A binder for this site on a tetratricopeptide repeat protein from Escherichia coli faces a mixed chemical problem: the target's helices expose greasy and aromatic side chains beside polar and charged ones. Covering the former releases water, while burying the latter without a partner is costly. The binder here is a nanobody, with binding loops CDR1, CDR2 and CDR3, and residues are numbered sequentially along each chain. All structures and binding effects are computed predictions, with no experiment behind them.

Target sequence: MAQHSLACMYRDGEGVEVDDEQAFKWCQKSAEQGYAEAQYHLATMYIDGRGVDVDYQQVVYWLNLSADQKYSKA

Starting nanobody, the first running best: EVQLVESGGGLVQAGGSLRLSCAASGSDYISLFQRWYRQAPGKQRELVASIISESFTDYVDSVKGRFTISRDNAENTLYLQMNSLKPEDTAVYYCWDLINSGEYRIYWGQGTQVTVSS

Structure prediction before any mutation:
């Protein structure tokens, strides 16, 4: 939760300058802890090359993890 | 080769509705993640809506509650239902598809014009 909030702050420049590398770093940590929203956000960063090089295999990995959580809770 | 074809654009008065469609040619591929983007004159292309599967959707704030992204897997067609249209929605709308047809690639449609008059 806090790590995802830090990612959003750096992405959007909320109280800090926009920094895609920091946004990626915090988003990655949050996604690794299993937060579905962070996993989705991390996949979008790999799609857009924000803070990380574009990597479609990483996109697939994180999207599937995020989507599985949504379906499991339904 | 996969080809995305948008349709459903046009001229509509403010408050009106349009339904955009994006059909992919071919039958031997799997769409993993699909999006609609738009580009207004003089502006950068911006994300409008995203869908993973039939039930996991996301929207930019400016279209929430007015636009609905969906897809029909049997018809291999992505949709964008646009209600309560405003002049600021005027743009060329592009479909975007992450497709596995032996390898993962992003495909873009050529775009369809949506013009909303006041």
């Amino acid at each position: 939760m806090a790590q995802h909030s830090l990612a959003c702050m750096y992405r959007d420049g909320e109280g800090v300058e926009v920094d895609d590398e920091q946004a990626f770093k915090w988003c990655q940590k949050s996604a690794e802890q299993g937060y579905a929203e962070a996993q989705y956000h991390l996949a979008t960063m790999y799609i857009d090359g924000r803070g990380v090089d574009v990597d479609y295999q990483q996109v697939v990995y994180w999207l599937n993890l995020s989507a599985d959580q949504k379906y499991s809770k339904a | 080769e996969v080809q995305l074809v948008e349709s459903g654009g046009g001229l509509v008065q403010a408050g009106g509705s349009l339904r955009l469609s994006c059909a992919a040619s071919g039958s031997d591929y799997i769409s993993l993640f699909q999006r609609w983007y738009r580009q207004a004159p003089g502006k950068q292309r911006e994300l409008v809506a995203s869908i993973i599967s039939e039930s996991f959707t996301d929207y930019v704030d400016s279209v929430k509650g007015r636009f609905t992204i969906s897809r029909d897997n049997a018809e291999n067609t992505l949709y964008l239902q646009m209600n309560s249209l405003k002049p600021e929605d005027t743009a060329v709308y592009y479909c975007w598809d992450l497709i596995n047809s032996g390898e993962y690639r992003i495909y873009w449609g050529q775009g369809t014009q949506v013009t909303v008059s006041s």

Problem: What does D58S, in the binder's CDR2, do to the starting design?

Solution: The design is less likely to bind, by the model, and is set aside. D58 lies against the target's Y40, whereas the serine version has no reliable pose. Aspartate's greater reach or its charge may help position this loop.

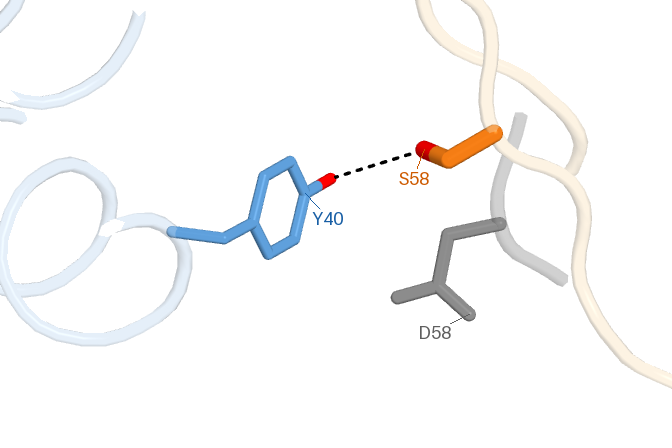
D58S near target Y40, with the old side chain gray, the new one orange and target residues blue. Dashes in these pictures mark polar contacts in a single prediction; the text goes by what most predictions agree on, which may be fewer bonds.

Problem: How do R35H in CDR1 and F56L in CDR2 fare together?

Solution: Binding is less likely than for the running best, by the model. Binder R35 forms a salt bridge with target D48, and binder F56 rests on target Y40, S66, A67 and K70. Histidine is shorter and mostly uncharged, and leucine has no flat ring. No dependable pose emerges, and either change could be responsible.

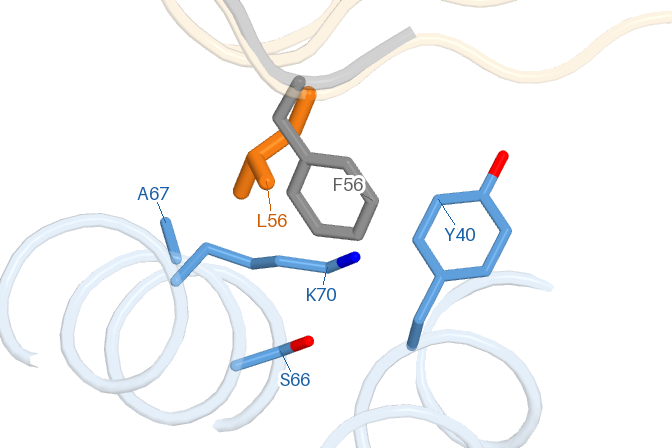
F56L laid onto the earlier pose, with target Y40, S66, A67 and K70.

Problem: What happens when L32K puts a positive charge in CDR1?

Solution: The model finds the design about as likely to bind, so the running best stays. Both leucine and lysine touch target V60, suggesting that lysine's hydrocarbon stem can stand in for leucine.

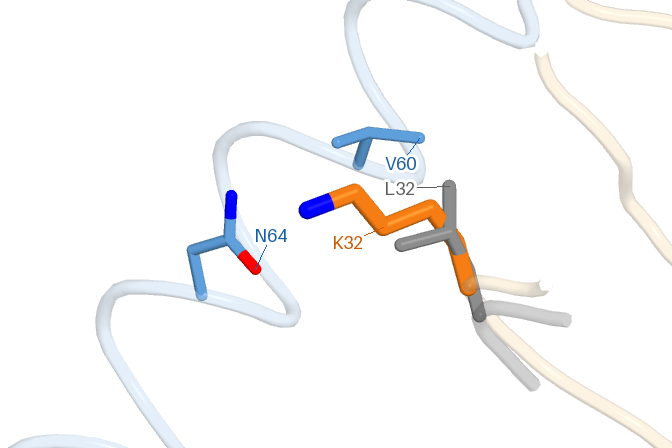
L32K beside target V60 and N64.

Problem: What comes of Y29F in CDR1 with I52L in CDR2?

Solution: This design is more likely to bind, by the model, and becomes the running best. Binder position 29 has no stable target contact with either ring. I52 touches target Y40 and L63, while L52 keeps only L63. The contacts do not explain the gain, and neither change is tested alone.

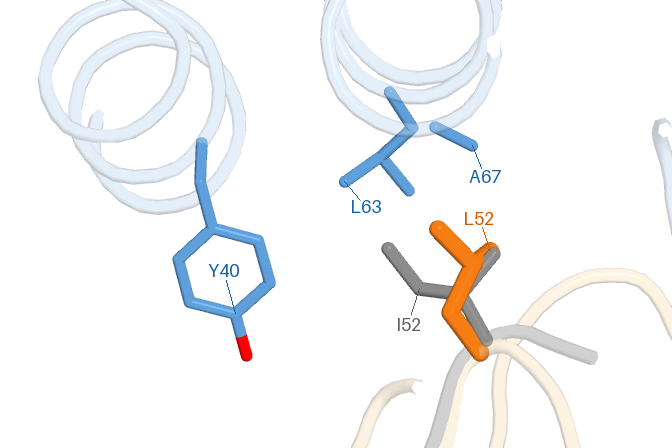
I52L with target Y40, L63 and A67.

Problem: How does the binder respond to R35K with F56I?

Solution: By the model, it is far less likely to bind, and both changes are dropped. In the running best, R35 lies along target I47 and pairs with D48, while F56 covers target Y40 and A67. The variant cannot be placed reliably. Lysine keeps the charge but lacks arginine's broad hydrogen-bonding tip, and isoleucine gives up the ring; either could matter.

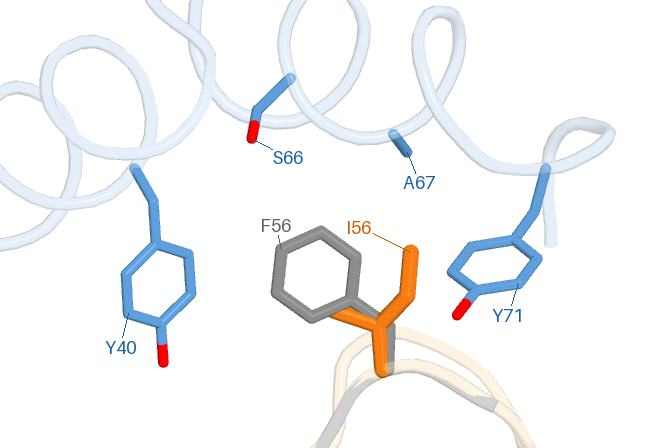
F56I laid onto the earlier pose, with target Y40, S66, A67 and Y71.

Problem: What if R35K comes with S50Q in CDR2 and Y104F and I106F in CDR3?

Solution: The model rates this design much less likely to bind than the running best. Beforehand, R35 pairs with target D48, S50 grazes Y40, Y104 covers target Y56, Q57 and V60, and I106 touches Y56. Afterwards there is no trustworthy pose. The shared R35K is a suspect, though larger side chains at 50 and 106 might also crowd the interface.

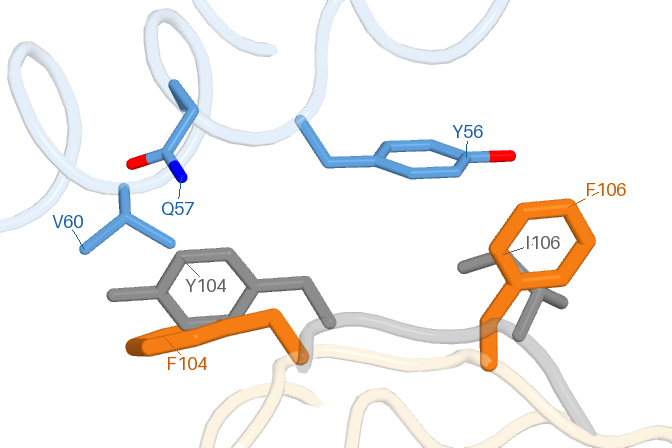
Y104F and I106F laid onto the earlier pose, with target Y56, Q57 and V60.

Problem: What is the effect of D28S, S53T, I99V and Y104L, spread across all three loops?

Solution: Together they make the design more likely to bind, by the model, and it becomes the running best. Binder positions 28, 53 and 99 make no lasting target contact before or after. L104 covers target Y56, Q57 and V60 just as tyrosine does, so a ring seems unnecessary there. The source of the gain is unclear.

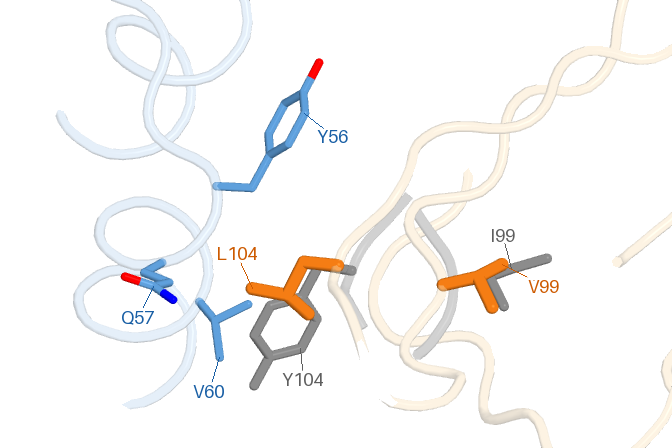
Y104L and I99V, with target Y56, Q57 and V60.

Problem: Where do D58V in CDR2 and I106L in CDR3 leave the design?

Solution: It is less likely to bind, by the model, and is not kept. V58 still meets target Y40, and L106 still meets target Y56. Elsewhere, binder S50 gains a hydrogen bond to Y40, but R35 loses its salt bridge to D48 and F56 loses target K70. These indirect losses may outweigh the new bond.

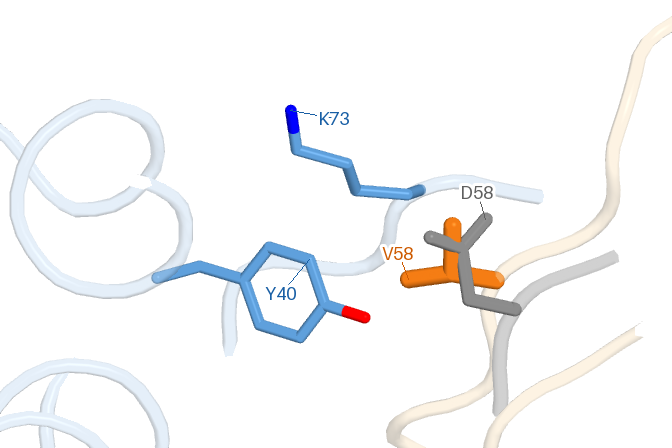
D58V with target Y40 and K73.

Problem: What follows from F33Y in CDR1 and F56D in CDR2?

Solution: Binding becomes far less likely, by the model, so the running best stands. Y33 keeps phenylalanine's contacts with target Y40, I47 and L63 and adds a hydrogen bond to Y40. D56 forms a salt bridge with target K70 but gives up the packing on Y40, S66 and A67. Binder L52 also loses A67, and D58 loses Y40. The new polar bonds probably cannot repay so much lost packing.

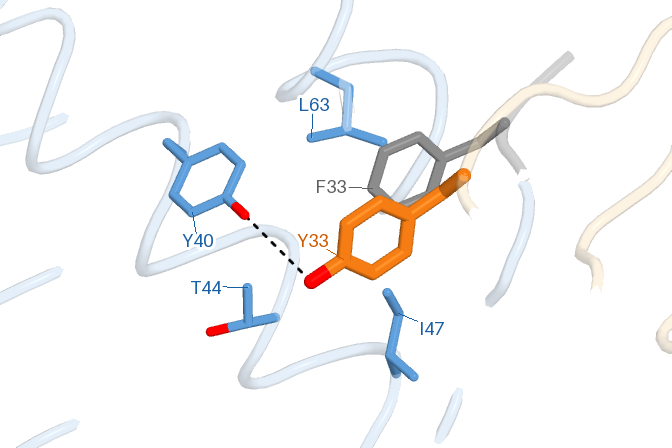
F33Y among target Y40, T44, I47 and L63.

Problem: How do the neighbouring CDR1 changes L32M and F33S fare?

Solution: The model makes this design far less likely to bind, and it is discarded. L32 only brushes target V60, whereas F33 nestles among target Y40, I47 and L63. The variant has no convincing pose. Since position 32 tolerates lysine, replacing a well-packed ring with small, polar serine is the likelier cause.

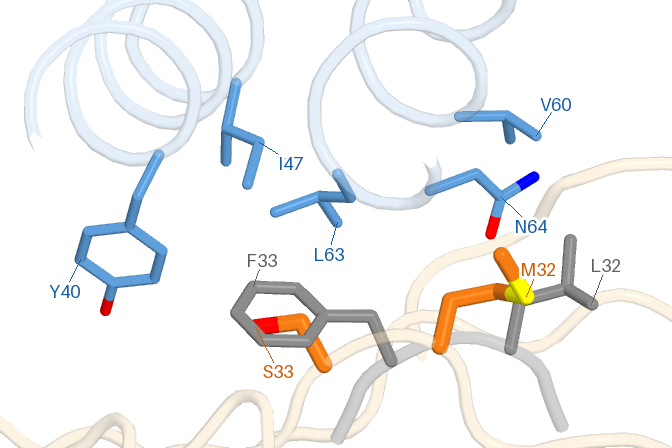
F33S and L32M, with target Y40, I47, V60, L63 and N64.

Problem: What does L98F do on its own in CDR3?

Solution: The design is far more likely to bind, by the model, and becomes the running best. Leucine reaches only target Y56, while phenylalanine spans I47, Y56, V59 and V60. Binder I106 picks up I47 as F33 lets go of it. The larger ring appears to fill a hydrophobic patch that leucine leaves partly uncovered.

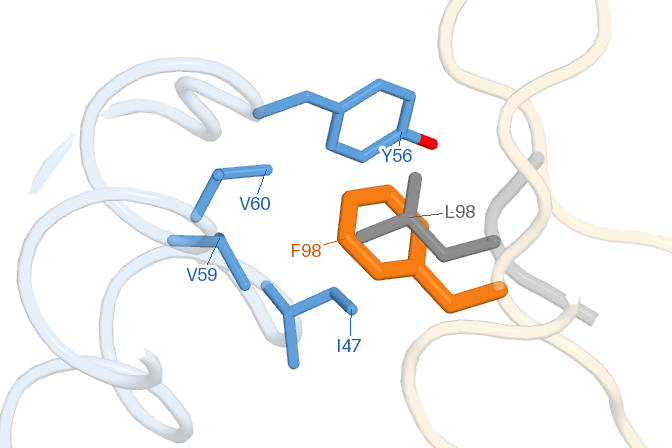
L98F with target I47, Y56, V59 and V60.

Problem: What does R35Y do on its own in CDR1?

Solution: It leaves the design much less likely to bind, by the model, and is dropped. Tyrosine cannot replace arginine's salt bridge to target D48, and no reliable pose remains. This isolated change shows that position 35 matters to the prediction, plausibly through that charge pair.

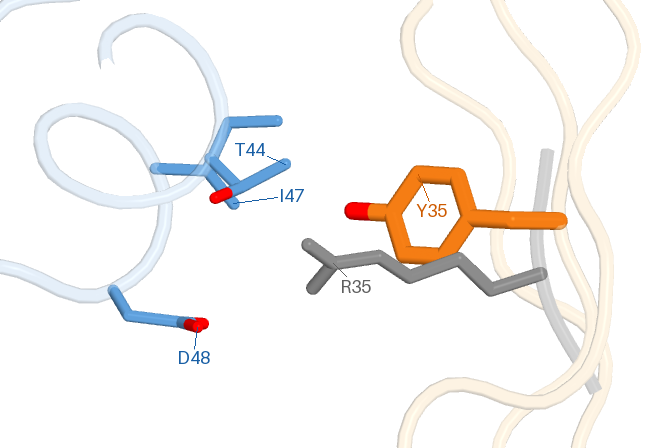
R35Y beside target T44, I47 and D48.

Problem: What happens when R35Y is combined with L52P, F98Y and L104K?

Solution: By the model, the design is far less likely to bind than the running best, and it has no dependable pose. Besides the bridge to D48, the changes disturb L52 on target L63 and A67, and F98 and L104 around target Y56 and V60. R35Y alone causes a large drop, so little can be learned about the others.

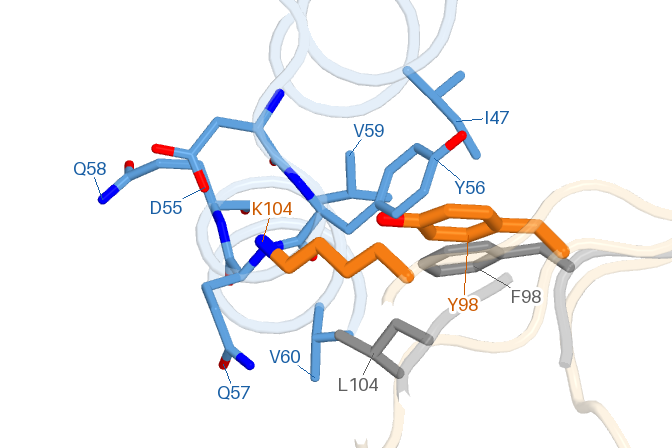
F98Y and L104K laid onto the earlier pose, with target I47 and the stretch from D55 to V60.

Problem: How does the set L32R, F33H, F56L and D58H compare with the running best?

Solution: It is far less likely to bind, by the model. R32 and S50 gain hydrogen bonds to target N64 and Y40, respectively. However, H33 keeps Y40 while losing T44 and L63, L56 keeps Y40 and K70 while losing S66 and A67, and H58 loses aspartate's faint touch on Y40. Binder I106 also leaves I47. Added hydrogen bonds again seem a poor trade for packing.

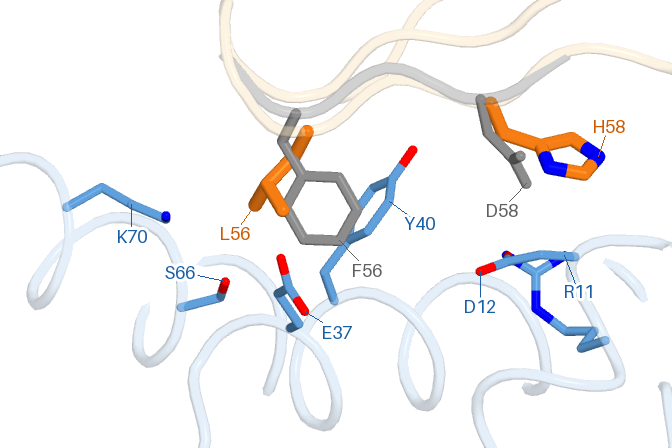
F56L and D58H, the old binder laid onto the new pose, with target residues including Y40, S66 and K70.

Problem: What do L32I in CDR1 and S50I in CDR2 bring?

Solution: The model judges the design less likely to bind, and neither change is kept. I32 skims target V60, as leucine does, and also L63. I50 presses on target Y40, which serine only grazes. These contacts do not account for the decline, though the branched side chains may fit awkwardly.

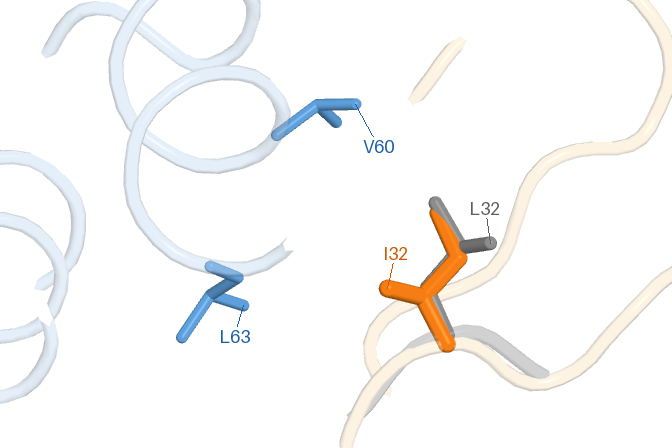
L32I beside target V60 and L63.

Problem: What results from L52Y, F56L, F98Y and I106L together?

Solution: Binding is less likely, by the model, and the running best stays. The nanobody adopts a different pose. Y98 leaves the patch around target Y56 to hydrogen-bond with S66 and rest on A67 and K70, while L56 moves the opposite way, onto Y56, V59 and V60. Y52 hydrogen-bonds to target N64, and L106 shifts to K70 and Y71. These contacts reflect a whole new arrangement and say little about any single change.

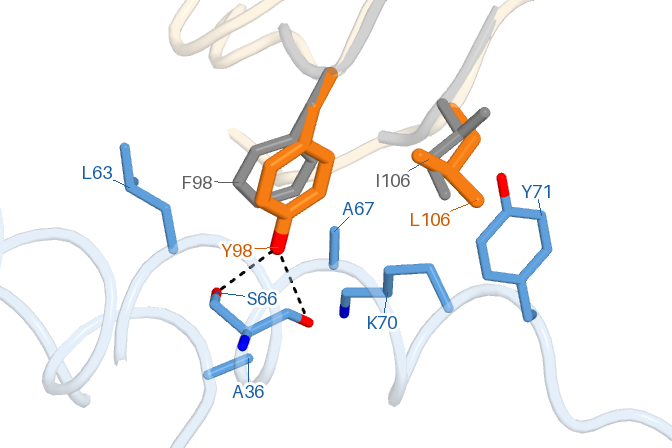
F98Y and I106L, the old binder laid onto the new pose, with target residues including S66, A67, K70 and Y71.

Problem: How does the binder take R35L with F98T?

Solution: It is far less likely to bind than the running best, by the model, and no credible pose is found. Leucine cannot pair with target D48, and threonine is probably too small to cover I47, Y56, V59 and V60. Single changes show that both binder positions matter, so both may contribute.

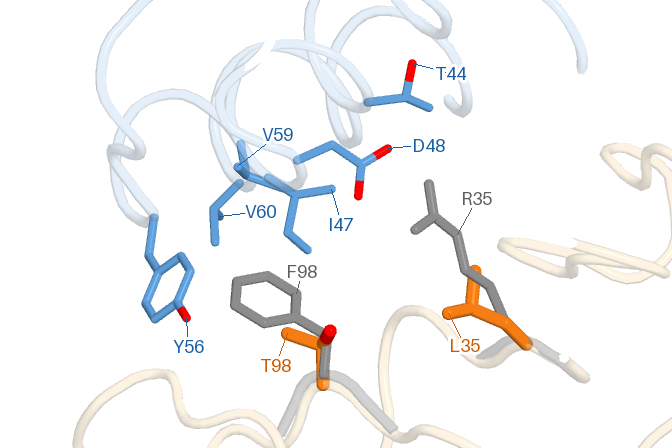
F98T and R35L laid onto the earlier pose, with target residues including I47, D48, Y56 and V60.

Problem: What does F56W do on its own in CDR2?

Solution: The design is about equally likely to bind, by the model, so phenylalanine stays. Tryptophan keeps target Y40, S66 and K70, loses A67 and reaches A36 and E37, while binder D58 gains a hydrogen bond to Y40. There seems to be room for a larger ring, but no clear reward.

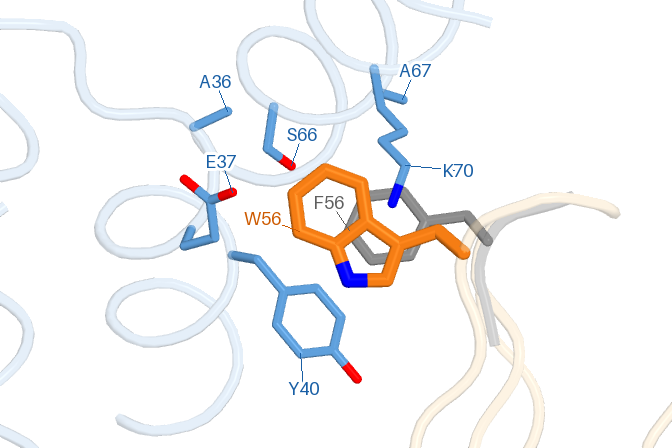
F56W with target A36, E37, Y40, S66, A67 and K70.

Problem: What is the outcome of R35Y, F56S, D58E and L104K?

Solution: By the model, this design is much less likely to bind than the running best, and it cannot be placed with confidence. It removes the partner of target D48 and the ring on Y40, lengthens the acid beside Y40, and puts a charge where leucine covers target Y56 and V60. R35Y could explain the drop by itself.

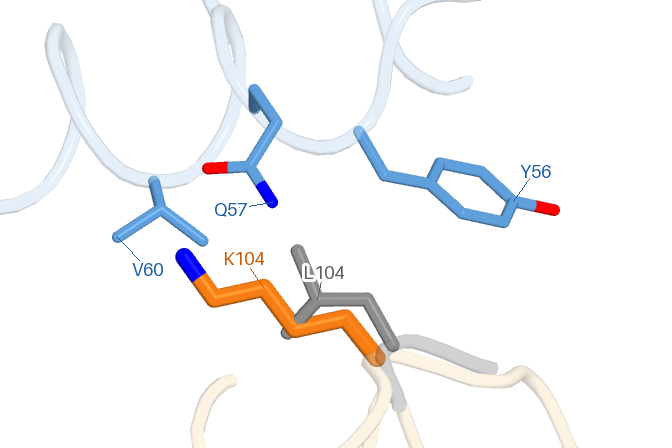
L104K laid onto the earlier pose, with target Y56, Q57 and V60.

The best design overall carries D28S, Y29F, I52L, S53T, L98F, I99V and Y104L. By the model, it is far more likely to bind than the start, although its predicted interface is only moderately confident.

Final sequence: EVQLVESGGGLVQAGGSLRLSCAASGSSFISLFQRWYRQAPGKQRELVASILTESFTDYVDSVKGRFTISRDNAENTLYLQMNSLKPEDTAVYYCWDFVNSGELRIYWGQGTQVTVSS

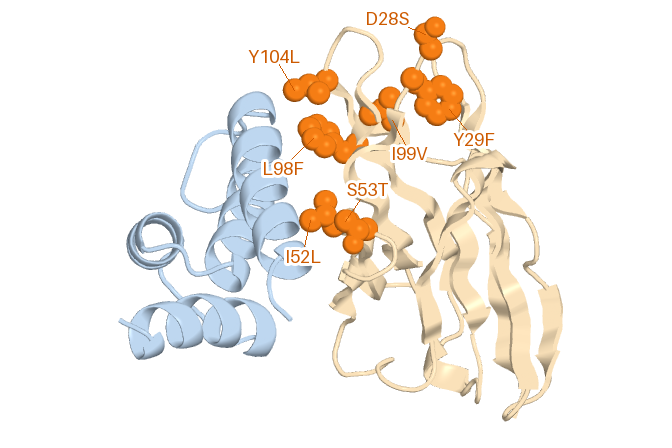
The final complex, with the target pale blue, the binder pale orange and side chains that differ from the start as orange spheres.

The predictions favor broad hydrophobic coverage of this target alongside a salt bridge. The clearest support is for phenylalanine at binder position 98, over target I47, Y56, V59 and V60, and arginine at 35, facing target D48. Binder W96, L104 and I106 add nonpolar cover around the same patch. Near target Y40, the predictions favor phenylalanine at 33 and phenylalanine or tryptophan at 56, with L52 on target L63 and A67, and aspartate retained at 58. Position 32 tolerates lysine as well as leucine. They disfavor replacing R35 and, on the evidence of combined changes, shrinking the rings at 33, 56 or 98 or trading their packing for new polar bonds.